The target was a MoaD/ThiS family protein from an Anaerolineae bacterium. Its site combined a hydrophobic patch on the strands, charged residues around that patch, and the C-terminal tail.

Target sequence: MNPFHPFPQSVDSALLQVGVRMANAMHVRVRIFATLLRHVPDLRPGTFLDMDLPQGATILDLIQRLQLPVEEVKVAFVNGRSRPFDWPLQEGDEVGLFPAIAGG

Starting minibinder, 76 residues: MSFFLVRADSSESGRRFAAMMDYADEQLRRGREPGDVLDALAVIRASQPLTRRQRRIVRRAMRAVRREARRRARAA

All structures and shifts in binding described here were computed, and none was checked by experiment.

At the start, the binder's first helix laid Met20 and Tyr23 against target Phe77 and Phe98, while binder Ser13, Arg16 and Phe17 held the tail around target Ile101. Salt bridges to target Arg31, Arg81 and Glu94 lined the edge. Each step altered the parent sequence, the best design up to that point.

## Step 1: A40G

Relative to the parent sequence, A40G seemed in the model to leave complex formation unaffected. Binder Ala40, in helix 2, had rested against target Phe77, which glycine only grazed, and binder Tyr23 moved off target Gly80. Both losses appeared tolerable, but the change was not kept.

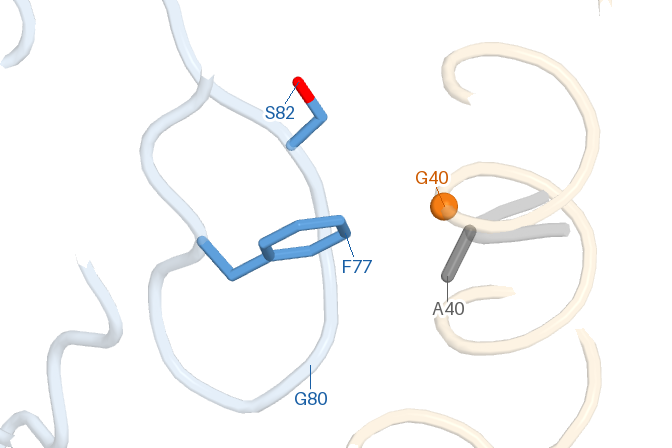
A40G near target Phe77, Gly80 and Ser82, with the old side chain gray, the new one orange and target residues blue. In every panel, a dashed line is a polar contact in that particular model; the discussion ignores those that don't recur across predictions.

## Step 2: A19S

Carrying A19S, the binder formed a far weaker predicted interaction than the parent sequence. Its Ala19, in helix 1, had just reached target Phe98, and the variant could not be placed reliably. A hydroxyl may have been unwelcome beside that ring, though no contacts could confirm this.

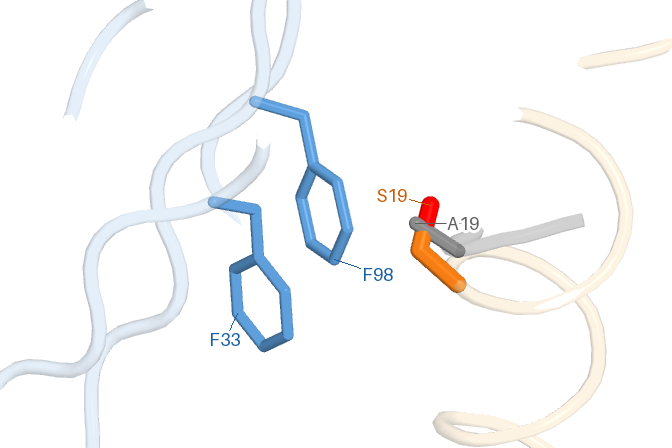
A19S laid onto the parent's pose, beside target Phe33 and Phe98.

## Step 3: S13F

The next change was S13F, which sharply lowered predicted affinity. Binder Ser13, in helix 1, had touched target Ile101 and hydrogen-bonded to its backbone. A phenylalanine side chain cannot make that bond, and no dependable binding mode emerged.

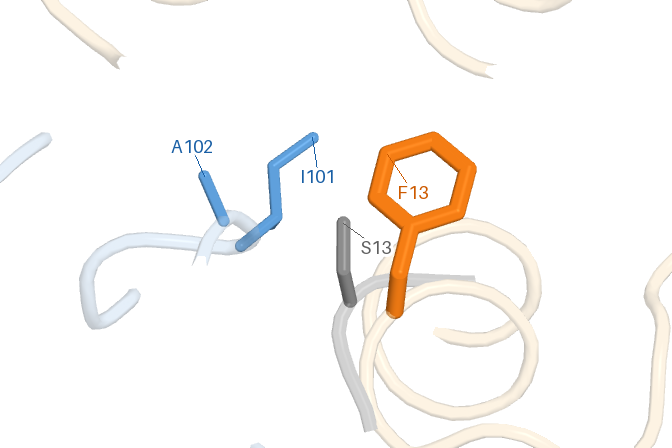
S13F beside target Ile101 and Ala102.

## Step 4: E33D and A46D

For the variant with E33D and A46D, computed affinity improved greatly. Neither binder position, 33 in a loop or 46 in helix 2, held a lasting target contact before or after. However, binder Ser47 gained a backbone hydrogen bond to target Lys74, binder Gln48 settled against that lysine, and binder Pro49 eased off target Ala102. Asp46 may have drawn this segment toward the positive charge, but neither change was tested alone. Both were carried forward.

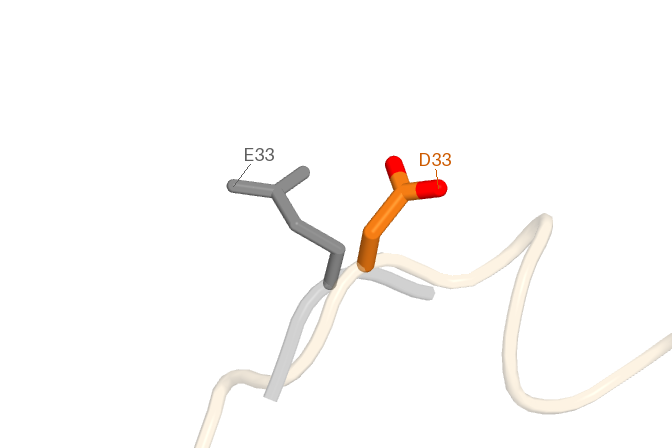
E33D, with no target residue near enough to draw.

## Step 5: D36Y

The D36Y variant was predicted to bind much less strongly than the parent sequence. Binder Asp36, in helix 2, had formed a salt bridge with target Arg81. Tyrosine still lay against the arginine but carried no charge, suggesting that the ion pair mattered more than simple contact.

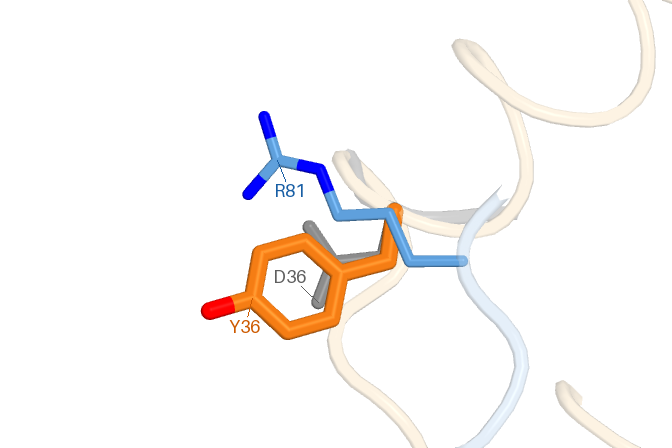
D36Y beside target Arg81.

## Step 6: D22N

Relative to the parent sequence, D22N was predicted to favor complex formation. Neither side chain at this helix 1 position engaged the target consistently. Elsewhere, target Ile101 gained nonpolar contact with binder Leu50 and lost it with binder Ser13, whose hydrogen bond remained. The benefit of removing the charge was presumably indirect. Asn22 joined the parent sequence.

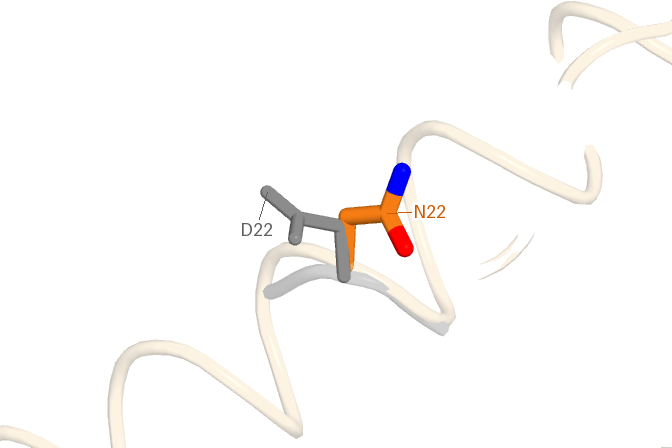
D22N, with no target residue within drawing range.

## Step 7: S13R and R30K

With S13R and R30K, the binder's modelled interaction was far weaker than the parent's. Binder Lys30 preserved the salt bridge to target Glu94, while binder Arg13 lay against target Ile101 and Ala102 without serine's hydrogen bond. Binder Arg16, Tyr23 and Leu50 also lost contacts. Position 13 looked the likelier cause, although the changes were not separated.

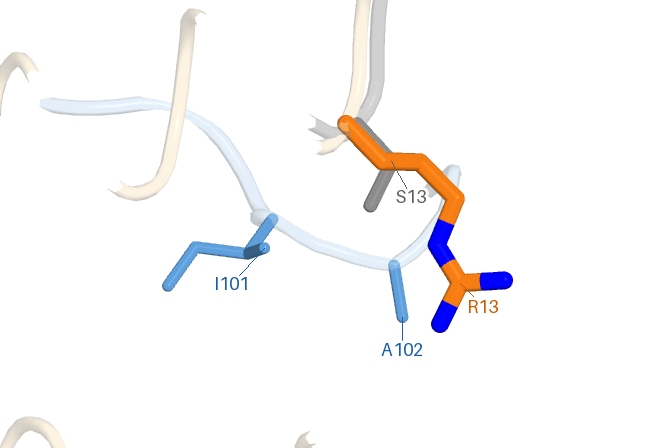
S13R beside target Ile101 and Ala102.

## Step 8: R16E

Next came R16E, which lowered predicted affinity steeply. From helix 1, binder Arg16 had hydrogen-bonded to target Thr35 and the backbone of target Ala100 and Gly103. Glutamate touched target Ile101 and bonded to the backbone of target Ala102, but this shorter acceptor apparently could not replace arginine's donors. Binder Ser13 also lost its bond to the tail.

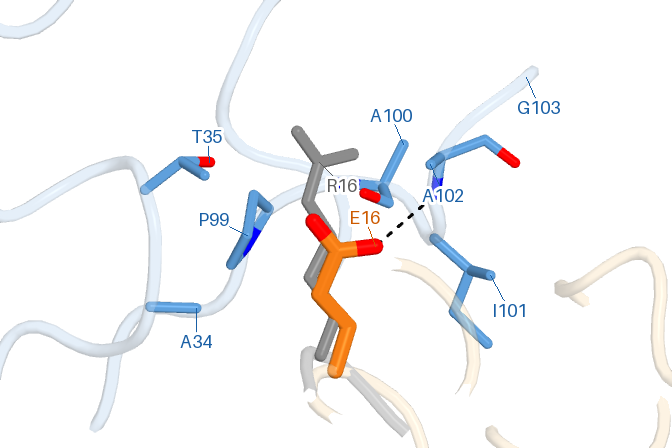
R16E among target Thr35, Ala100, Ile101, Ala102 and Gly103.

## Step 9: E26L

For the E26L variant, computed affinity declined greatly. Binder Glu26, in helix 1, had paired with target Arg31, which the neutral leucine only brushed. New contacts from binder Asp39 to target Arg81 and binder Ile44 to target Phe77 evidently did not make up for the missing salt bridge.

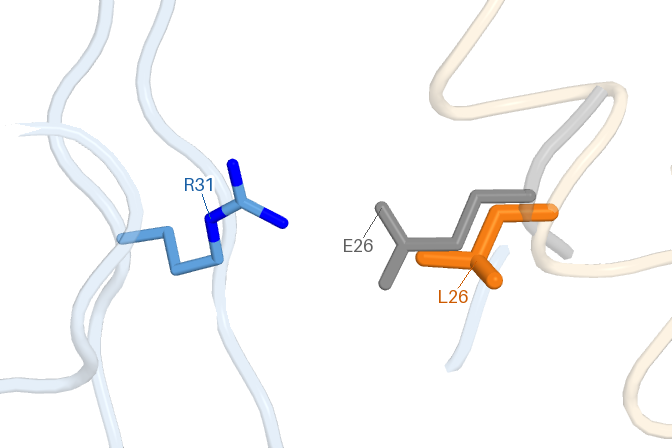
E26L beside target Arg31.

## Step 10: A8L and A19S

In the model, the variant with A8L and A19S seemed to bind less strongly than the parent sequence. Binder loop position 8 stayed clear of the target, binder Ser19 skimmed target Phe33 and Phe98, and binder Leu50 left target Ile101. The complex held together this time, but a polar group beside aromatic rings again offered a possible explanation.

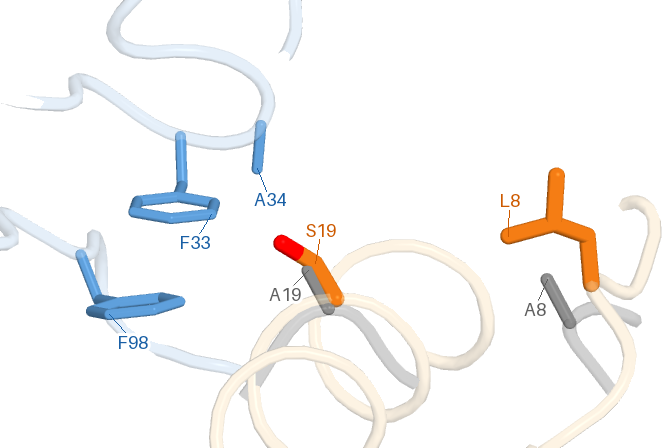
A19S and A8L, with target Phe33, Ala34 and Phe98.

## Step 11: D36Y and Q54L

Carrying D36Y and Q54L, the binder formed a weaker predicted interaction than the parent sequence. Its Tyr36 again met target Arg81 without a salt bridge, and its Leu54, in helix 3, gave up glutamine's faint contact with target Ile101. The drop was milder than in step 5, but the parent differed, so Q54L could not be credited.

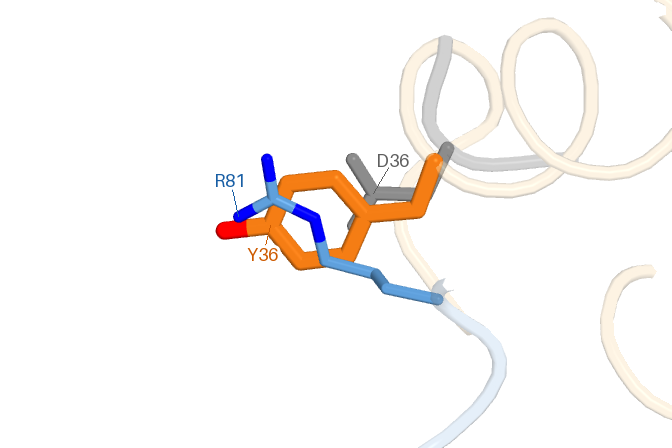
D36Y next to target Arg81.

## Step 12: F17Y and R32G

F17Y and R32G came together and lowered predicted affinity severely. Binder Phe17 had leaned on target Ile101, while binder loop residue Arg32 had lain against target Asn79 and paired with target Glu94. The variant's placement was too uncertain to distinguish the effects of an added hydroxyl, a lost charge and a looser loop.

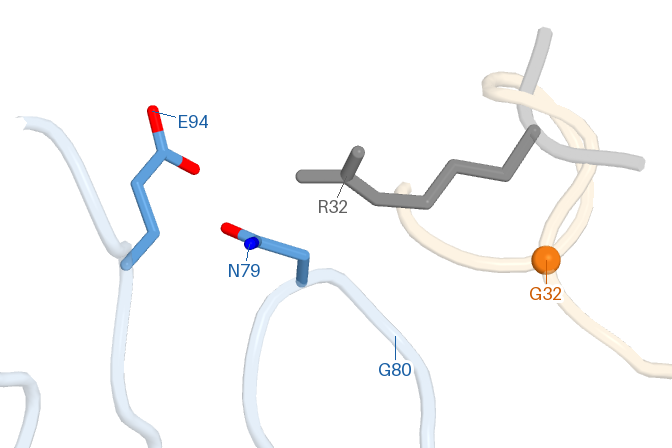
R32G near target Asn79, Gly80 and Glu94.

## Step 13: E12N and Y23H

For the variant with E12N and Y23H, expected affinity declined sharply. Binder Glu12 had touched target Thr35. Binder Tyr23 had nestled among target Phe33, Phe77 and Phe98 and hydrogen-bonded to the backbone of target Gly80. The smaller, more polar histidine probably suited that patch poorly, but no reliable complex emerged and either change could have contributed.

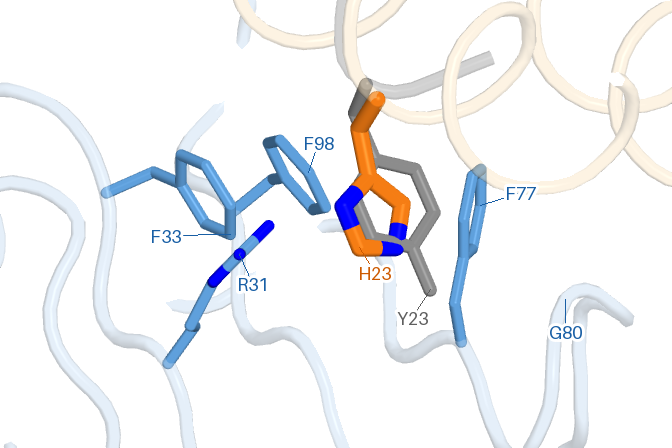
Y23H among target Phe33, Phe77, Gly80 and Phe98.

## Step 14: S13Y

The S13Y variant was modelled as binding far less strongly than the parent sequence. Tyrosine spread across target Ile101, Ala102 and Gly103 but lost serine's hydrogen bond to the tail. As with phenylalanine, a ring seemed a poor exchange for that small polar group.

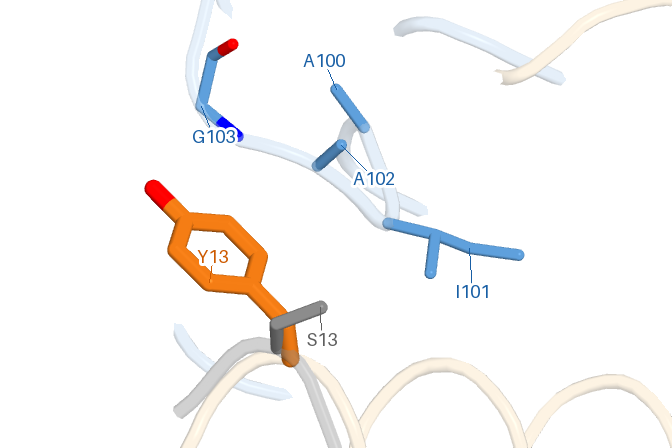
S13Y along target Ala100, Ile101, Ala102 and Gly103.

## Step 15: E26S

Relative to the parent sequence, E26S was predicted to disfavor complex formation strongly. Serine lost the salt bridge to target Arg31 and found no other partner. With both a polar and a hydrophobic replacement faring badly, glutamate's charge and reach appeared to be what counted.

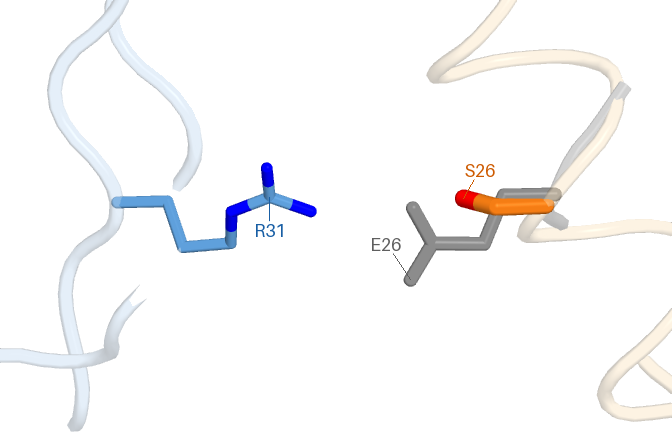
E26S near target Arg31.

## Step 16: R32A and D36L

With R32A and D36L, the binder's computed interaction was much weaker than the parent's. Its Ala32 no longer reached target Asn79 or Glu94, and its Leu36 sat against target Gly80 and Arg81 without pairing charges. Nonpolar contact apparently could not replace the salt bridges, though each change's share remained unknown.

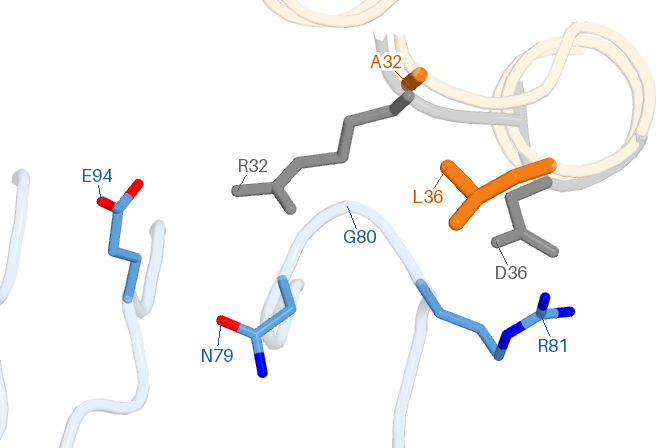
D36L and R32A near target Asn79, Gly80, Arg81 and Glu94.

## Step 17: P49A

The change here was P49A, and it lowered predicted affinity greatly. Both proline and alanine in this binder loop only grazed target Ala102, while binder Tyr23 slipped from target Gly80. These contacts did not explain so large a drop. Proline's rigidity may have helped shape the loop.

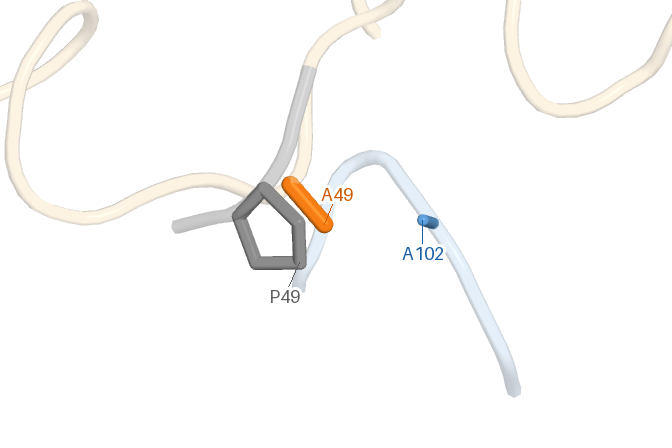
P49A beside target Ala102.

## Step 18: M20Y

For the M20Y variant, predicted affinity improved. Binder Tyr20 kept methionine's contacts with target Val75, Phe77, Phe98 and Ile101 and added a hydrogen bond to the backbone of target Pro99. The ring probably suited the hydrophobic patch while its hydroxyl secured the tail. The change was carried forward.

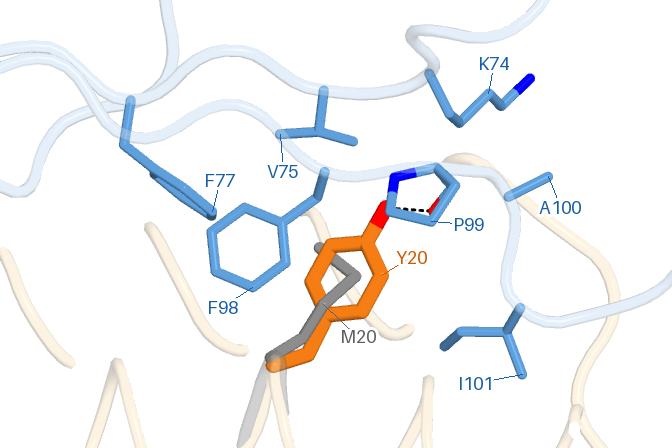
M20Y among target Val75, Phe77, Phe98, Pro99 and Ile101.

## Step 19: S13E

In the model, the S13E variant seemed to bind about as strongly as the parent sequence. Glutamate traded serine's hydrogen bond for contact with target Ile101 and Ala102. Binder Arg16 left target Thr35 and bonded to the backbone of target Ile101, perhaps compensating. Serine was thus replaceable in this background, but the parent was retained.

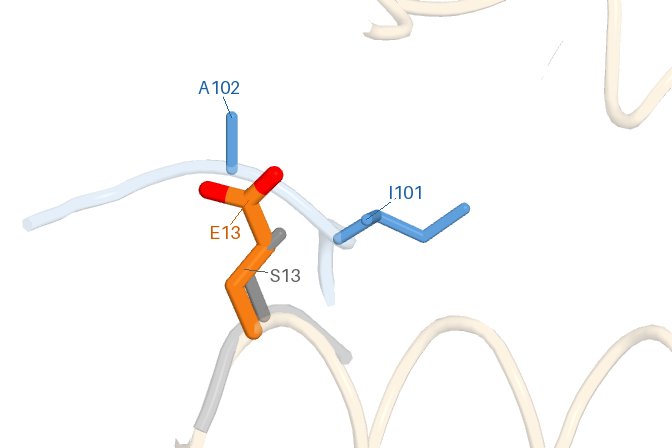
S13E beside target Ile101 and Ala102.

## The resulting design

The best design came from step 18 and carried M20Y, D22N, E33D and A46D. It was predicted to bind far better than the start, with a confidently modelled interface.

Final sequence: MSFFLVRADSSESGRRFAAYMNYADEQLRRGRDPGDVLDALAVIRDSQPLTRRQRRIVRRAMRAVRREARRRARAA

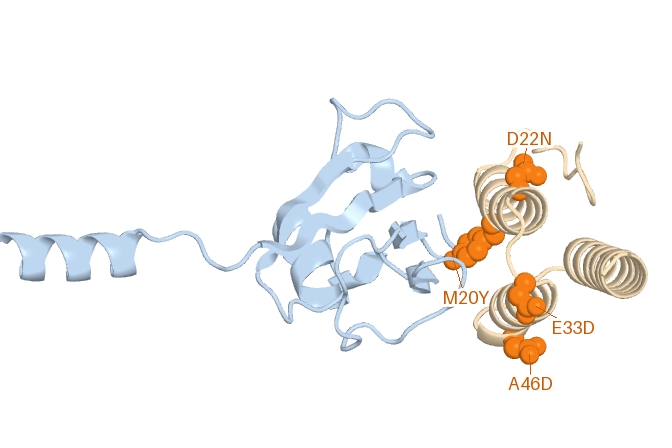
The final complex, with the target pale blue, the binder pale orange and side chains that differ from the start as orange spheres.

## What the predictions favored

At the center, the predictions favored tyrosines at binder positions 20 and 23, covering target Phe77 and Phe98 while hydrogen-bonding to nearby backbone. The target's tail was held by a long hydrogen-bond donor, binder Arg16, with binder Phe17, Gln48 and Leu50 around target Ile101. Binder position 13 accepted serine or, alongside Tyr20, glutamate.

At the edge they favored complementary charges: acids at binder positions 26 and 36 for target Arg31 and Arg81, and probably bases at 30 and 32 for target Glu94. Binder Asn22, Pro49 and the pair of Asp33 and Asp46 seemed to help indirectly.

The changes to avoid, by these predictions, were removing the edge salt bridges, reversing the charge of binder Arg16, replacing its Pro49 with alanine, placing serine at its position 19, and putting an aromatic ring, or probably arginine, at its position 13.